User: The target is an HPt domain-containing protein from Candidatus Brocadiaceae.

Target sequence: MEDNMNFIDDVEIVKEFLVESNDHLDDVESKILELEKNSKDVDLVNAIFRPIHSIKGSVGFLGLKDIGKVSHELETLLDEARKFKIKITPEIIEVLYEGVDILKKTERNYSKQDR

Starting nanobody, numbered sequentially along the chain: EVQLAESGGGLVEPGGSLRLSCAASGRTDSIRLVGWGRQAPGKQRELVATINTDGKTNYVDSVKGRFTISRDNAKNTVYLQMNSLKPEDTAVYYCNALYKDPEGFTDASWGQGTQVTVSS

Predicted starting complex, target first:
Amino acid sequence: MEDNMNFIDDVEIVKEFLVESNDHLDDVESKILELEKNSKDVDLVNAIFRPIHSIKGSVGFLGLKDIGKVSHELETLLDEARKFKIKITPEIIEVLYEGVDILKKTERNYSKQDR
Amino acid sequence: EVQLAESGGGLVEPGGSLRLSCAASGRTDSIRLVGWGRQAPGKQRELVATINTDGKTNYVDSVKGRFTISRDNAKNTVYLQMNSLKPEDTAVYYCNALYKDPEGFTDASWGQGTQVTVSS
């Protein structure tokens, strides 16, 4: 059994998570726009990092593997940026937007399947 | 933050029983869901059982009727009673929890794991 949503019949917890996650991702998109304008602002990087970290941790528990892979990659990138191991460049900003878009699309797919 | 500590693993013969314990500490009032996962050699980690704040339980098919998850809220402890153990239940068993952090984000904690070995 590789699909943990079929294993866990607590549809309400998964639904609650997906609603919470989508709201956080809308906020993250707004913060990425601000980061584009203020690329050296580590507080903005931290503000983007926290919700991504939350999503990654939660989906690992819930077994939502597709969301887990993308959120892990975003988390790693943001962690390196907040530790000054990489700089926030226009290319990094595009990766962040793309990653968030993938997360939102993947979460929408789970919402359809859980109905 | 929520910290989790597992205990109760060991070596048991097929057909035997073990009871795992998971003691939670820290911000335990923020816990929304507690569960047990396991990772067998060469396999990916899988959820085994969960219990939510209302006491609703869920199990993977391979353990239904043999494993029982329960909790003692006064002790902030969750148990996994494992009966009729089979060699395929051999794995490291991890306690895990979903909780709300002070800023309202959902986060997860995992324990260090406890080895269960079922062998003749």

Model: All structures and binding effects discussed here are predicted, not measured.

User: Can I order the nanobody mutant K100R without worrying about losing binding?

Model: Yes, predicted binding holds steady. In CDR3, lysine and arginine both form a salt bridge with the target's E20, so either positive side chain seems to serve. The parent sequence keeps K100.

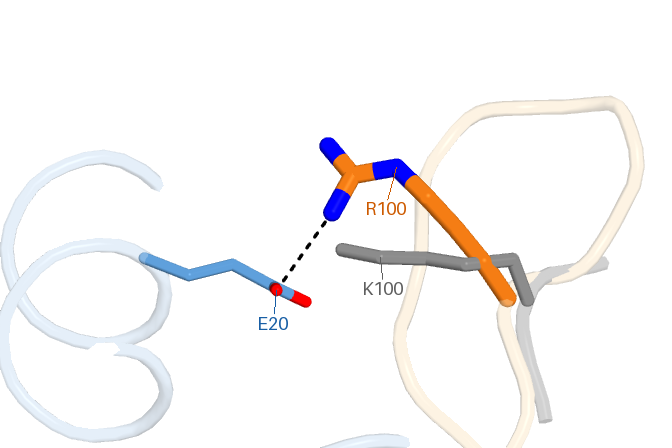
K100R beside target E20, with the old side chain gray, the new one orange and the target blue. Throughout, dashed lines are the polar contacts of just the one model drawn; the description keeps to bonds found in a majority of the models.

User: Would dropping L33F+Y59F+L98I from the panel mean missing a better binder?

Model: No, predicted binding declines sharply. In the parent sequence, CDR1's L33 rests against target I13 and F61, CDR3's L98 against S58, F61 and L62, and CDR2's Y59 grazes F7. The mutant cannot be placed reliably and is set aside. Reshaping two side chains around F61 may spoil the fit, but no single substitution can be blamed.

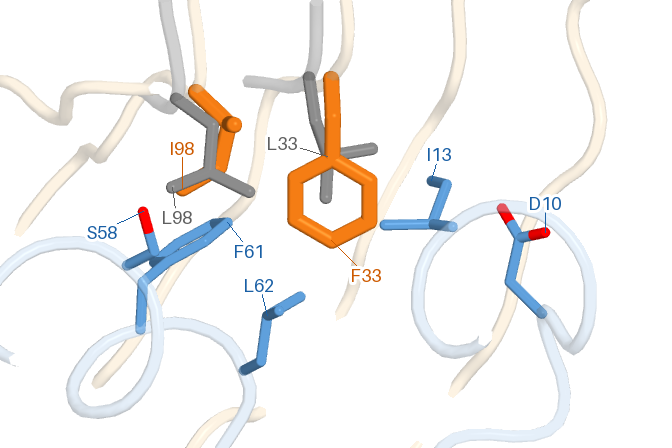
L33F+L98I near target D10, I13, S58, F61 and L62.

User: Does L33V+G104V+F105I gain or lose affinity compared with the parent sequence?

Model: It loses predicted affinity and is not kept. Besides L33, it alters CDR3's G104, which skims target E20, and F105, which lies against target H24, P51 and S54. No dependable binding pose emerges. Three beta-branched residues could restrict the loops or fit poorly, though their effects cannot be separated.

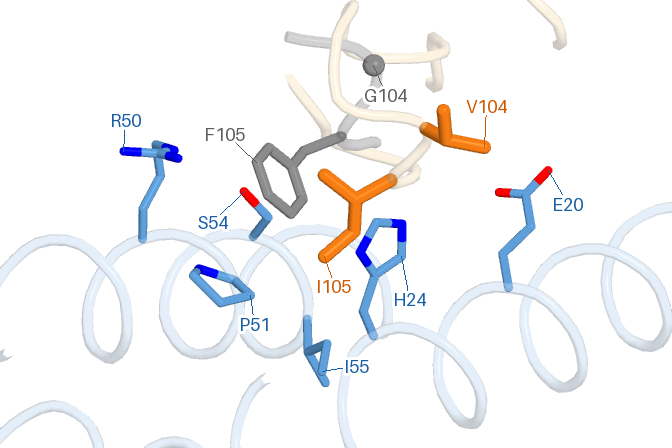
G104V+F105I near target E20, H24, R50, P51, S54 and I55.

User: Is binding lost with R32Y?

Model: No, it is predicted to be preserved. CDR1's R32 forms a salt bridge with target E16, whereas tyrosine finds no lasting partner. The nanobody's L33, V60 and E103 also lose contact with target I13, F7 and R50, respectively, so these interactions appear dispensable here. With no gain, R32 stays.

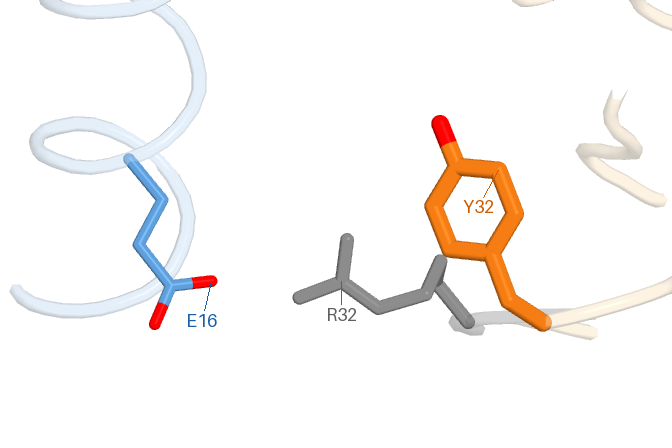
R32Y beside target E16.

User: Is Y59F tolerated without loss of affinity?

Model: Yes, with computed affinity unchanged. Either ring only brushes target F7, so the hydroxyl seems unimportant. This suggests that the earlier triple mutant containing Y59F suffers from its other substitutions. The parent sequence retains Y59.

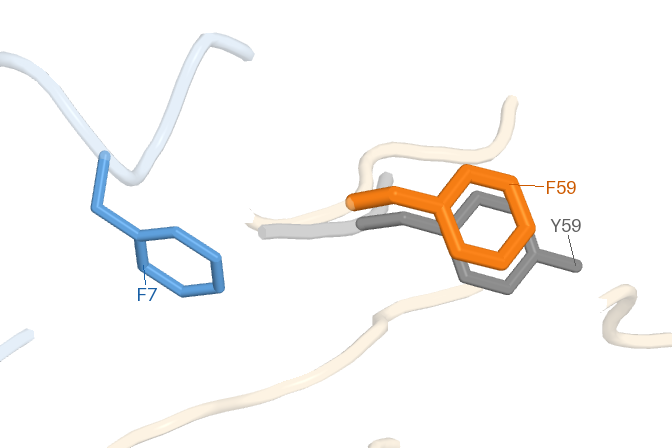
Y59F beside target F7.

User: Give a verdict on L33N: tighter, looser, or the same binding?

Model: About the same, by prediction. Asparagine sits against target I13 and F61 as leucine does, so this position tolerates a polar residue of similar size. Elsewhere, the nanobody's T50 picks up target F61, while its L47 loses target F7. The substitution is not carried forward.

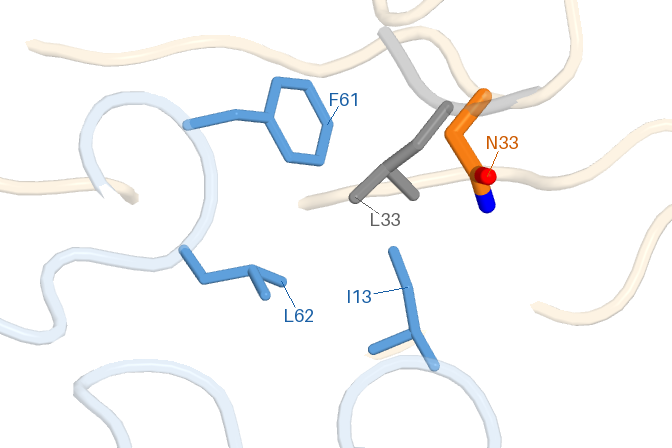
L33N near target I13, F61 and L62.

User: Can I order L33I+D54G+T106W without risking weaker binding?

Model: Yes, binding is expected to improve, and this becomes the parent sequence. CDR3's T106 hydrogen-bonds to target E20, S54 and S58. Tryptophan keeps bonds to E20 and S54 and adds packing against I13, E16 and F17, while the nanobody's K100 gains a salt bridge to E16.

I33 retains target F61 but not I13, position 54 in CDR2 has no stable contact before or after, and the nanobody's L47 loses target I8. Burying the large indole ring is a plausible source of the gain, but no mutant isolates it.

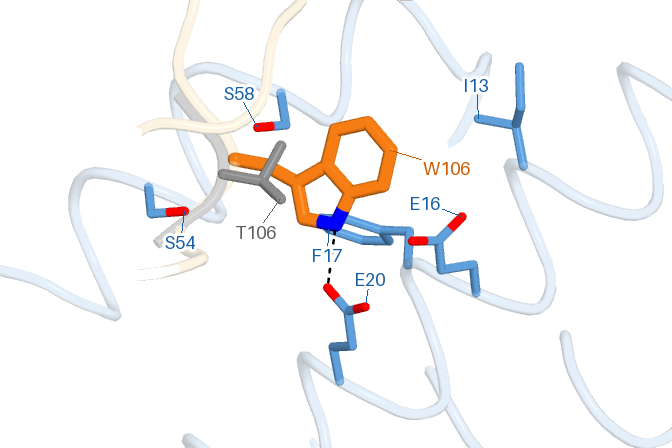
T106W among target I13, E16, F17, E20, S54 and S58.

User: Would leaving F105E off the panel mean missing a better binder?

Model: No, modelled binding declines, so F105 stays. Its ring covers target H24, R50, P51 and S54, whereas glutamate offers only a hydrogen bond to H24. The salt bridge from the nanobody's D101 to R50 also disappears. Despite the nearby positive charge, this patch seems to prefer nonpolar bulk.

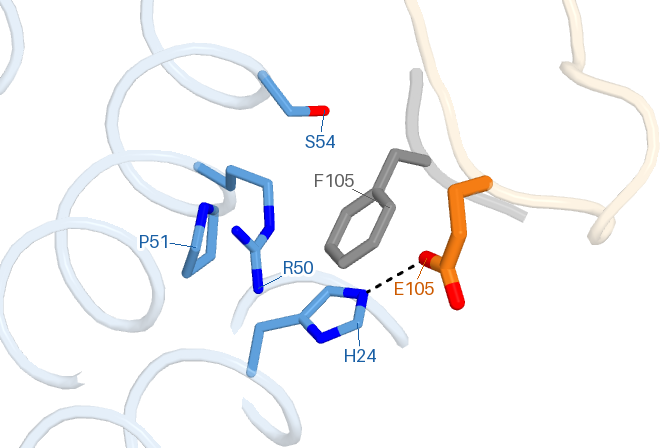
F105E near target H24, R50, P51 and S54.

User: Explain whether F105K+D107E gains or loses affinity relative to the parent sequence.

Model: It loses a great deal of predicted affinity and is discarded. In CDR3, D107 only grazes target S58, while F105 makes broad contact. The mutant's pose is too uncertain to read. Putting lysine near target R50 may both sacrifice packing and add repulsion, though D107E could contribute too.

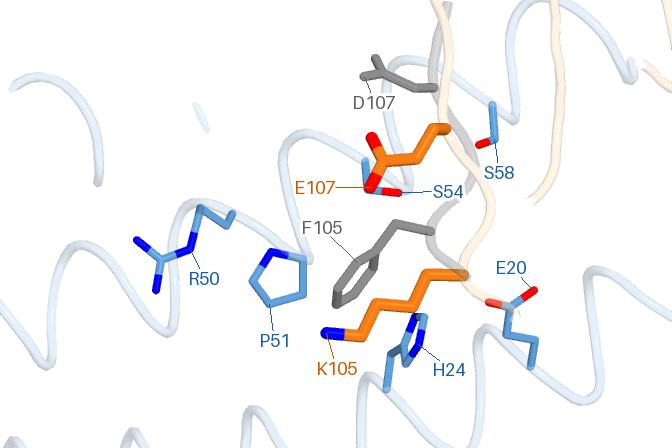
F105K+D107E near target E20, H24, R50, P51, S54 and S58.

User: Is binding lost with K56R?

Model: No, it is preserved in the model. CDR2's K56 lies against target F7 and D10 and forms a salt bridge with D10. Arginine trades these for a hydrogen bond to the backbone of target D9. The exchange brings no clear advantage, so K56 remains.

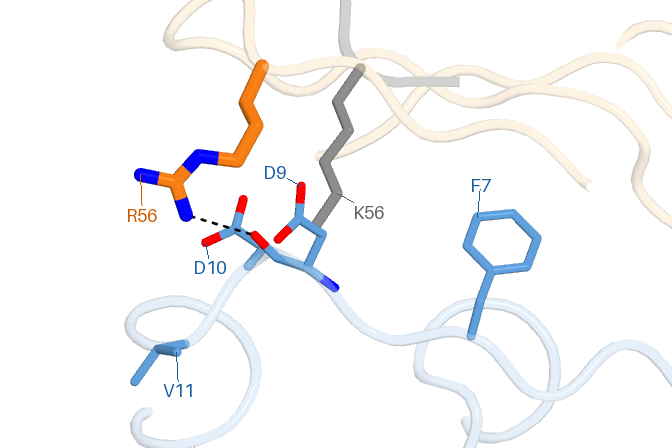
K56R near target F7, D9, D10 and V11.

User: Is K56I tolerated without loss of affinity?

Model: Yes, predicted affinity is essentially unchanged. Isoleucine gives up lysine's contacts with target F7 and D10 and makes no persistent new ones. That salt bridge apparently contributes little, as is common when charges can interact with water instead. The parent sequence stays as it is.

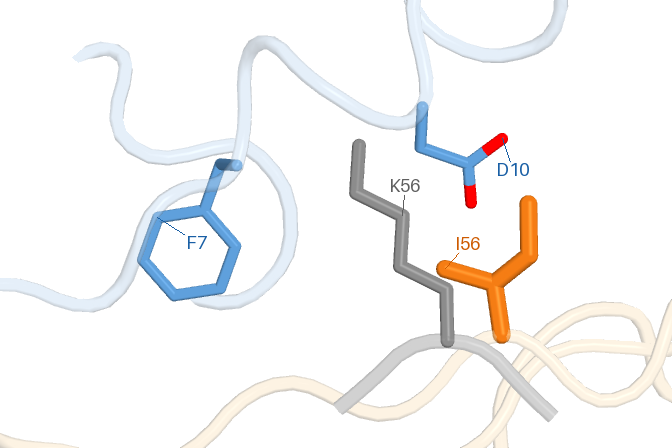
K56I near target F7 and D10.

User: What is the verdict on F105L: tighter, looser, or the same?

Model: The same, as computed. Leucine still meets target H24, R50 and S54, though not P51, and the nanobody's T50 gains contact with target F7. Set beside F105E, this suggests that the position needs hydrophobic bulk more than an aromatic ring. F105 is retained.

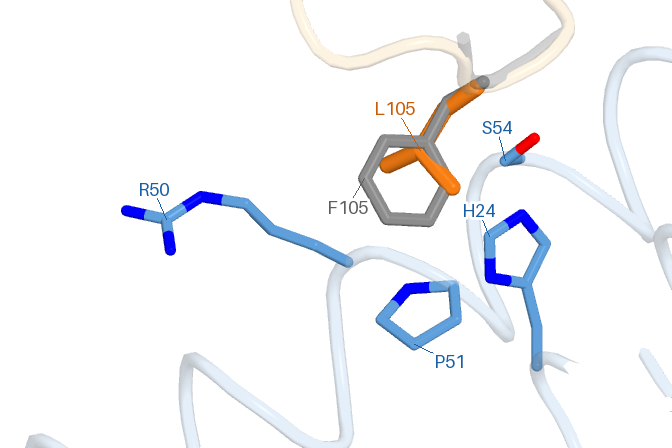
F105L near target H24, R50, P51 and S54.

User: Can I order D101E without worrying about losing binding?

Model: Yes, binding is predicted to hold. Either acid at this CDR3 position pairs with target R50. The backbone at nanobody E103 and G104 adds hydrogen bonds to target H24, but these bring no evident benefit, and D101 stays.

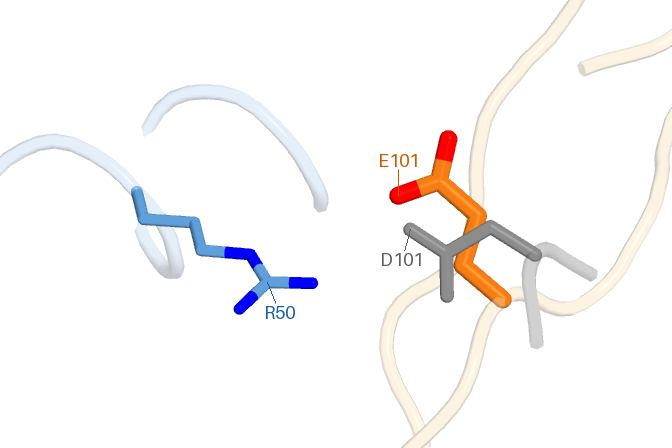
D101E beside target R50.

User: Would dropping N96W from the panel mean missing a better binder?

Model: Yes, keep it; it is predicted to bind better and joins the parent sequence. N96, at the base of CDR3, already touches target F61. Tryptophan keeps that contact, and framework W110 now settles back against F61 as well. A broad aromatic face probably buries the phenyl ring better than a small polar amide does.

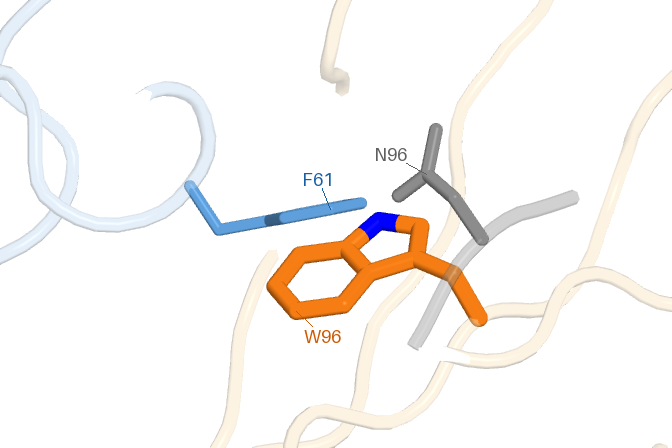
N96W beside target F61.

User: Does I33L gain or lose affinity against this parent sequence?

Model: It gains predicted affinity, so the original leucine is carried forward. By this stage I33 leans on target I8, whereas leucine only skims D10, F61 and L62. The nanobody's E103 also recovers its salt bridge with target R50. The local contacts do not explain the gain, but it shows that substitutions adopted together are worth rechecking singly.

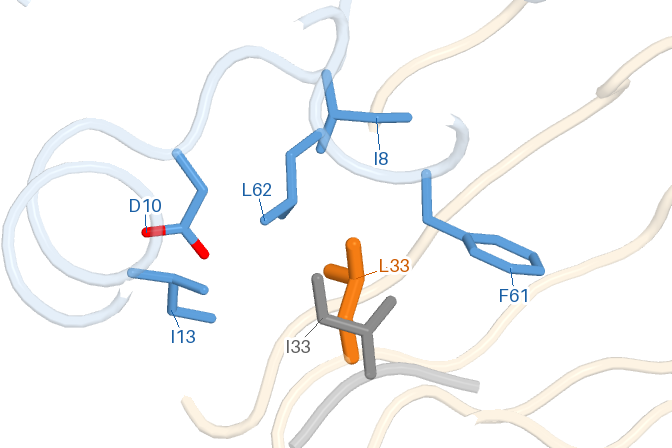
I33L near target I8, D10, I13, F61 and L62.

User: Is binding lost with T50M+N52S?

Model: No, the model predicts a gain, and both CDR2 substitutions enter the parent sequence. T50 hardly reaches target I8, while methionine nestles against M5 and I8. Serine preserves asparagine's packing and hydrogen bond with target D10. The pose shifts, bringing the nanobody's L33 against target F61 and its K56 against target I8 and D9. Methionine's longer nonpolar reach may help, but its effect cannot be separated from that of N52S.

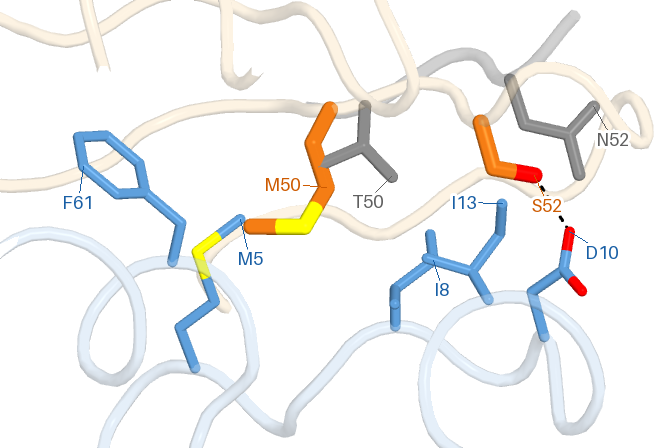
T50M+N52S near target M5, I8, D10, I13 and F61.

User: Is K100S+W106K tolerated without loss of affinity?

Model: No, computed affinity falls steeply, and neither substitution is kept. Serine loses K100's salt bridges to target E16 and E20. The new K106 takes over both, but lacks tryptophan's packing against target E16 and F17 and its backbone bond to S58. The nanobody's R32 also loses target I13, while its S52 gains target I8. Because the charge pairing is replaced, lost aromatic packing is a likely cause, though neither change is tested alone.

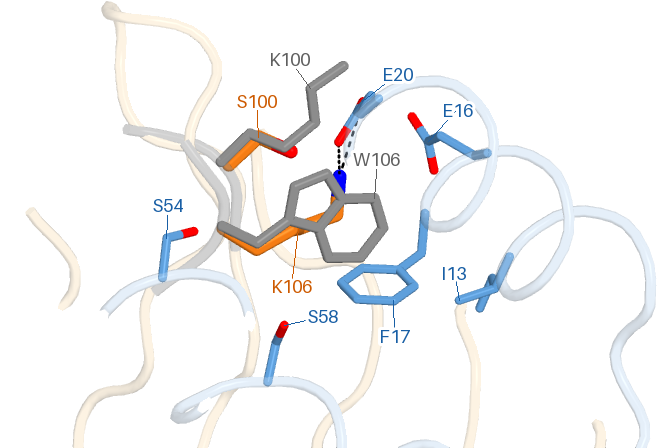
K100S+W106K near target I13, E16, F17, E20, S54 and S58.

User: Give a verdict on K56R in the current parent sequence: tighter, looser, or the same?

Model: Predicted binding is again about the same. K56 now lies along target I8, D9 and D10. Arginine keeps D9 and D10, adding a salt bridge to D9 and a hydrogen bond to its backbone. Extra polar contacts at this loop seem to count for little, so K56 stays.

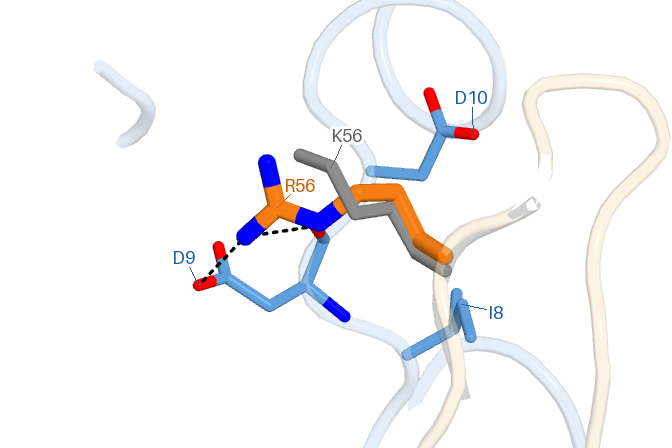
K56R near target I8, D9 and D10.

User: Which design is best overall, and what does this target want from a binder?

Model: The best carries T50M+N52S+D54G+N96W+T106W. It is predicted to bind far better than the starting nanobody, with a confidently modelled interface.

Final sequence: EVQLAESGGGLVEPGGSLRLSCAASGRTDSIRLVGWGRQAPGKQRELVAMISTGGKTNYVDSVKGRFTISRDNAKNTVYLQMNSLKPEDTAVYYCWALYKDPEGFWDASWGQGTQVTVSS

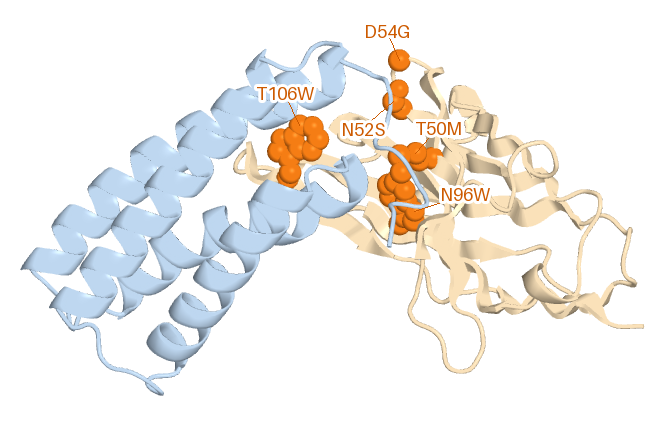
The final complex, with the target pale blue, the nanobody pale orange and the side chains that differ from the start as orange spheres.

The predictions favor a hydrophobic enclosure around target F61, built from the nanobody's L33, L47, W96, L98, A108 and W110. Single substitutions support tryptophan at 96 and leucine over isoleucine at 33. They also support a sizeable nonpolar residue at 105, phenylalanine or leucine, against the target patch around H24 and R50. With evidence only from combined substitutions, the predictions favor tryptophan at 106 against target E16 and F17, and methionine at 50 against target M5 and I8.

Complementary charges accompany this packing: lysine or arginine at nanobody position 100 faces target E20, and either acid at 101 faces target R50. Nanobody positions 32, 56 and 59 tolerate the single substitutions tried, and adding polar contacts at 56 brings no predicted gain.

The predictions argue against putting a charge at 105, replacing K100 and W106 together with serine and lysine, or reshaping several packing residues at once among 33, 98 and 105.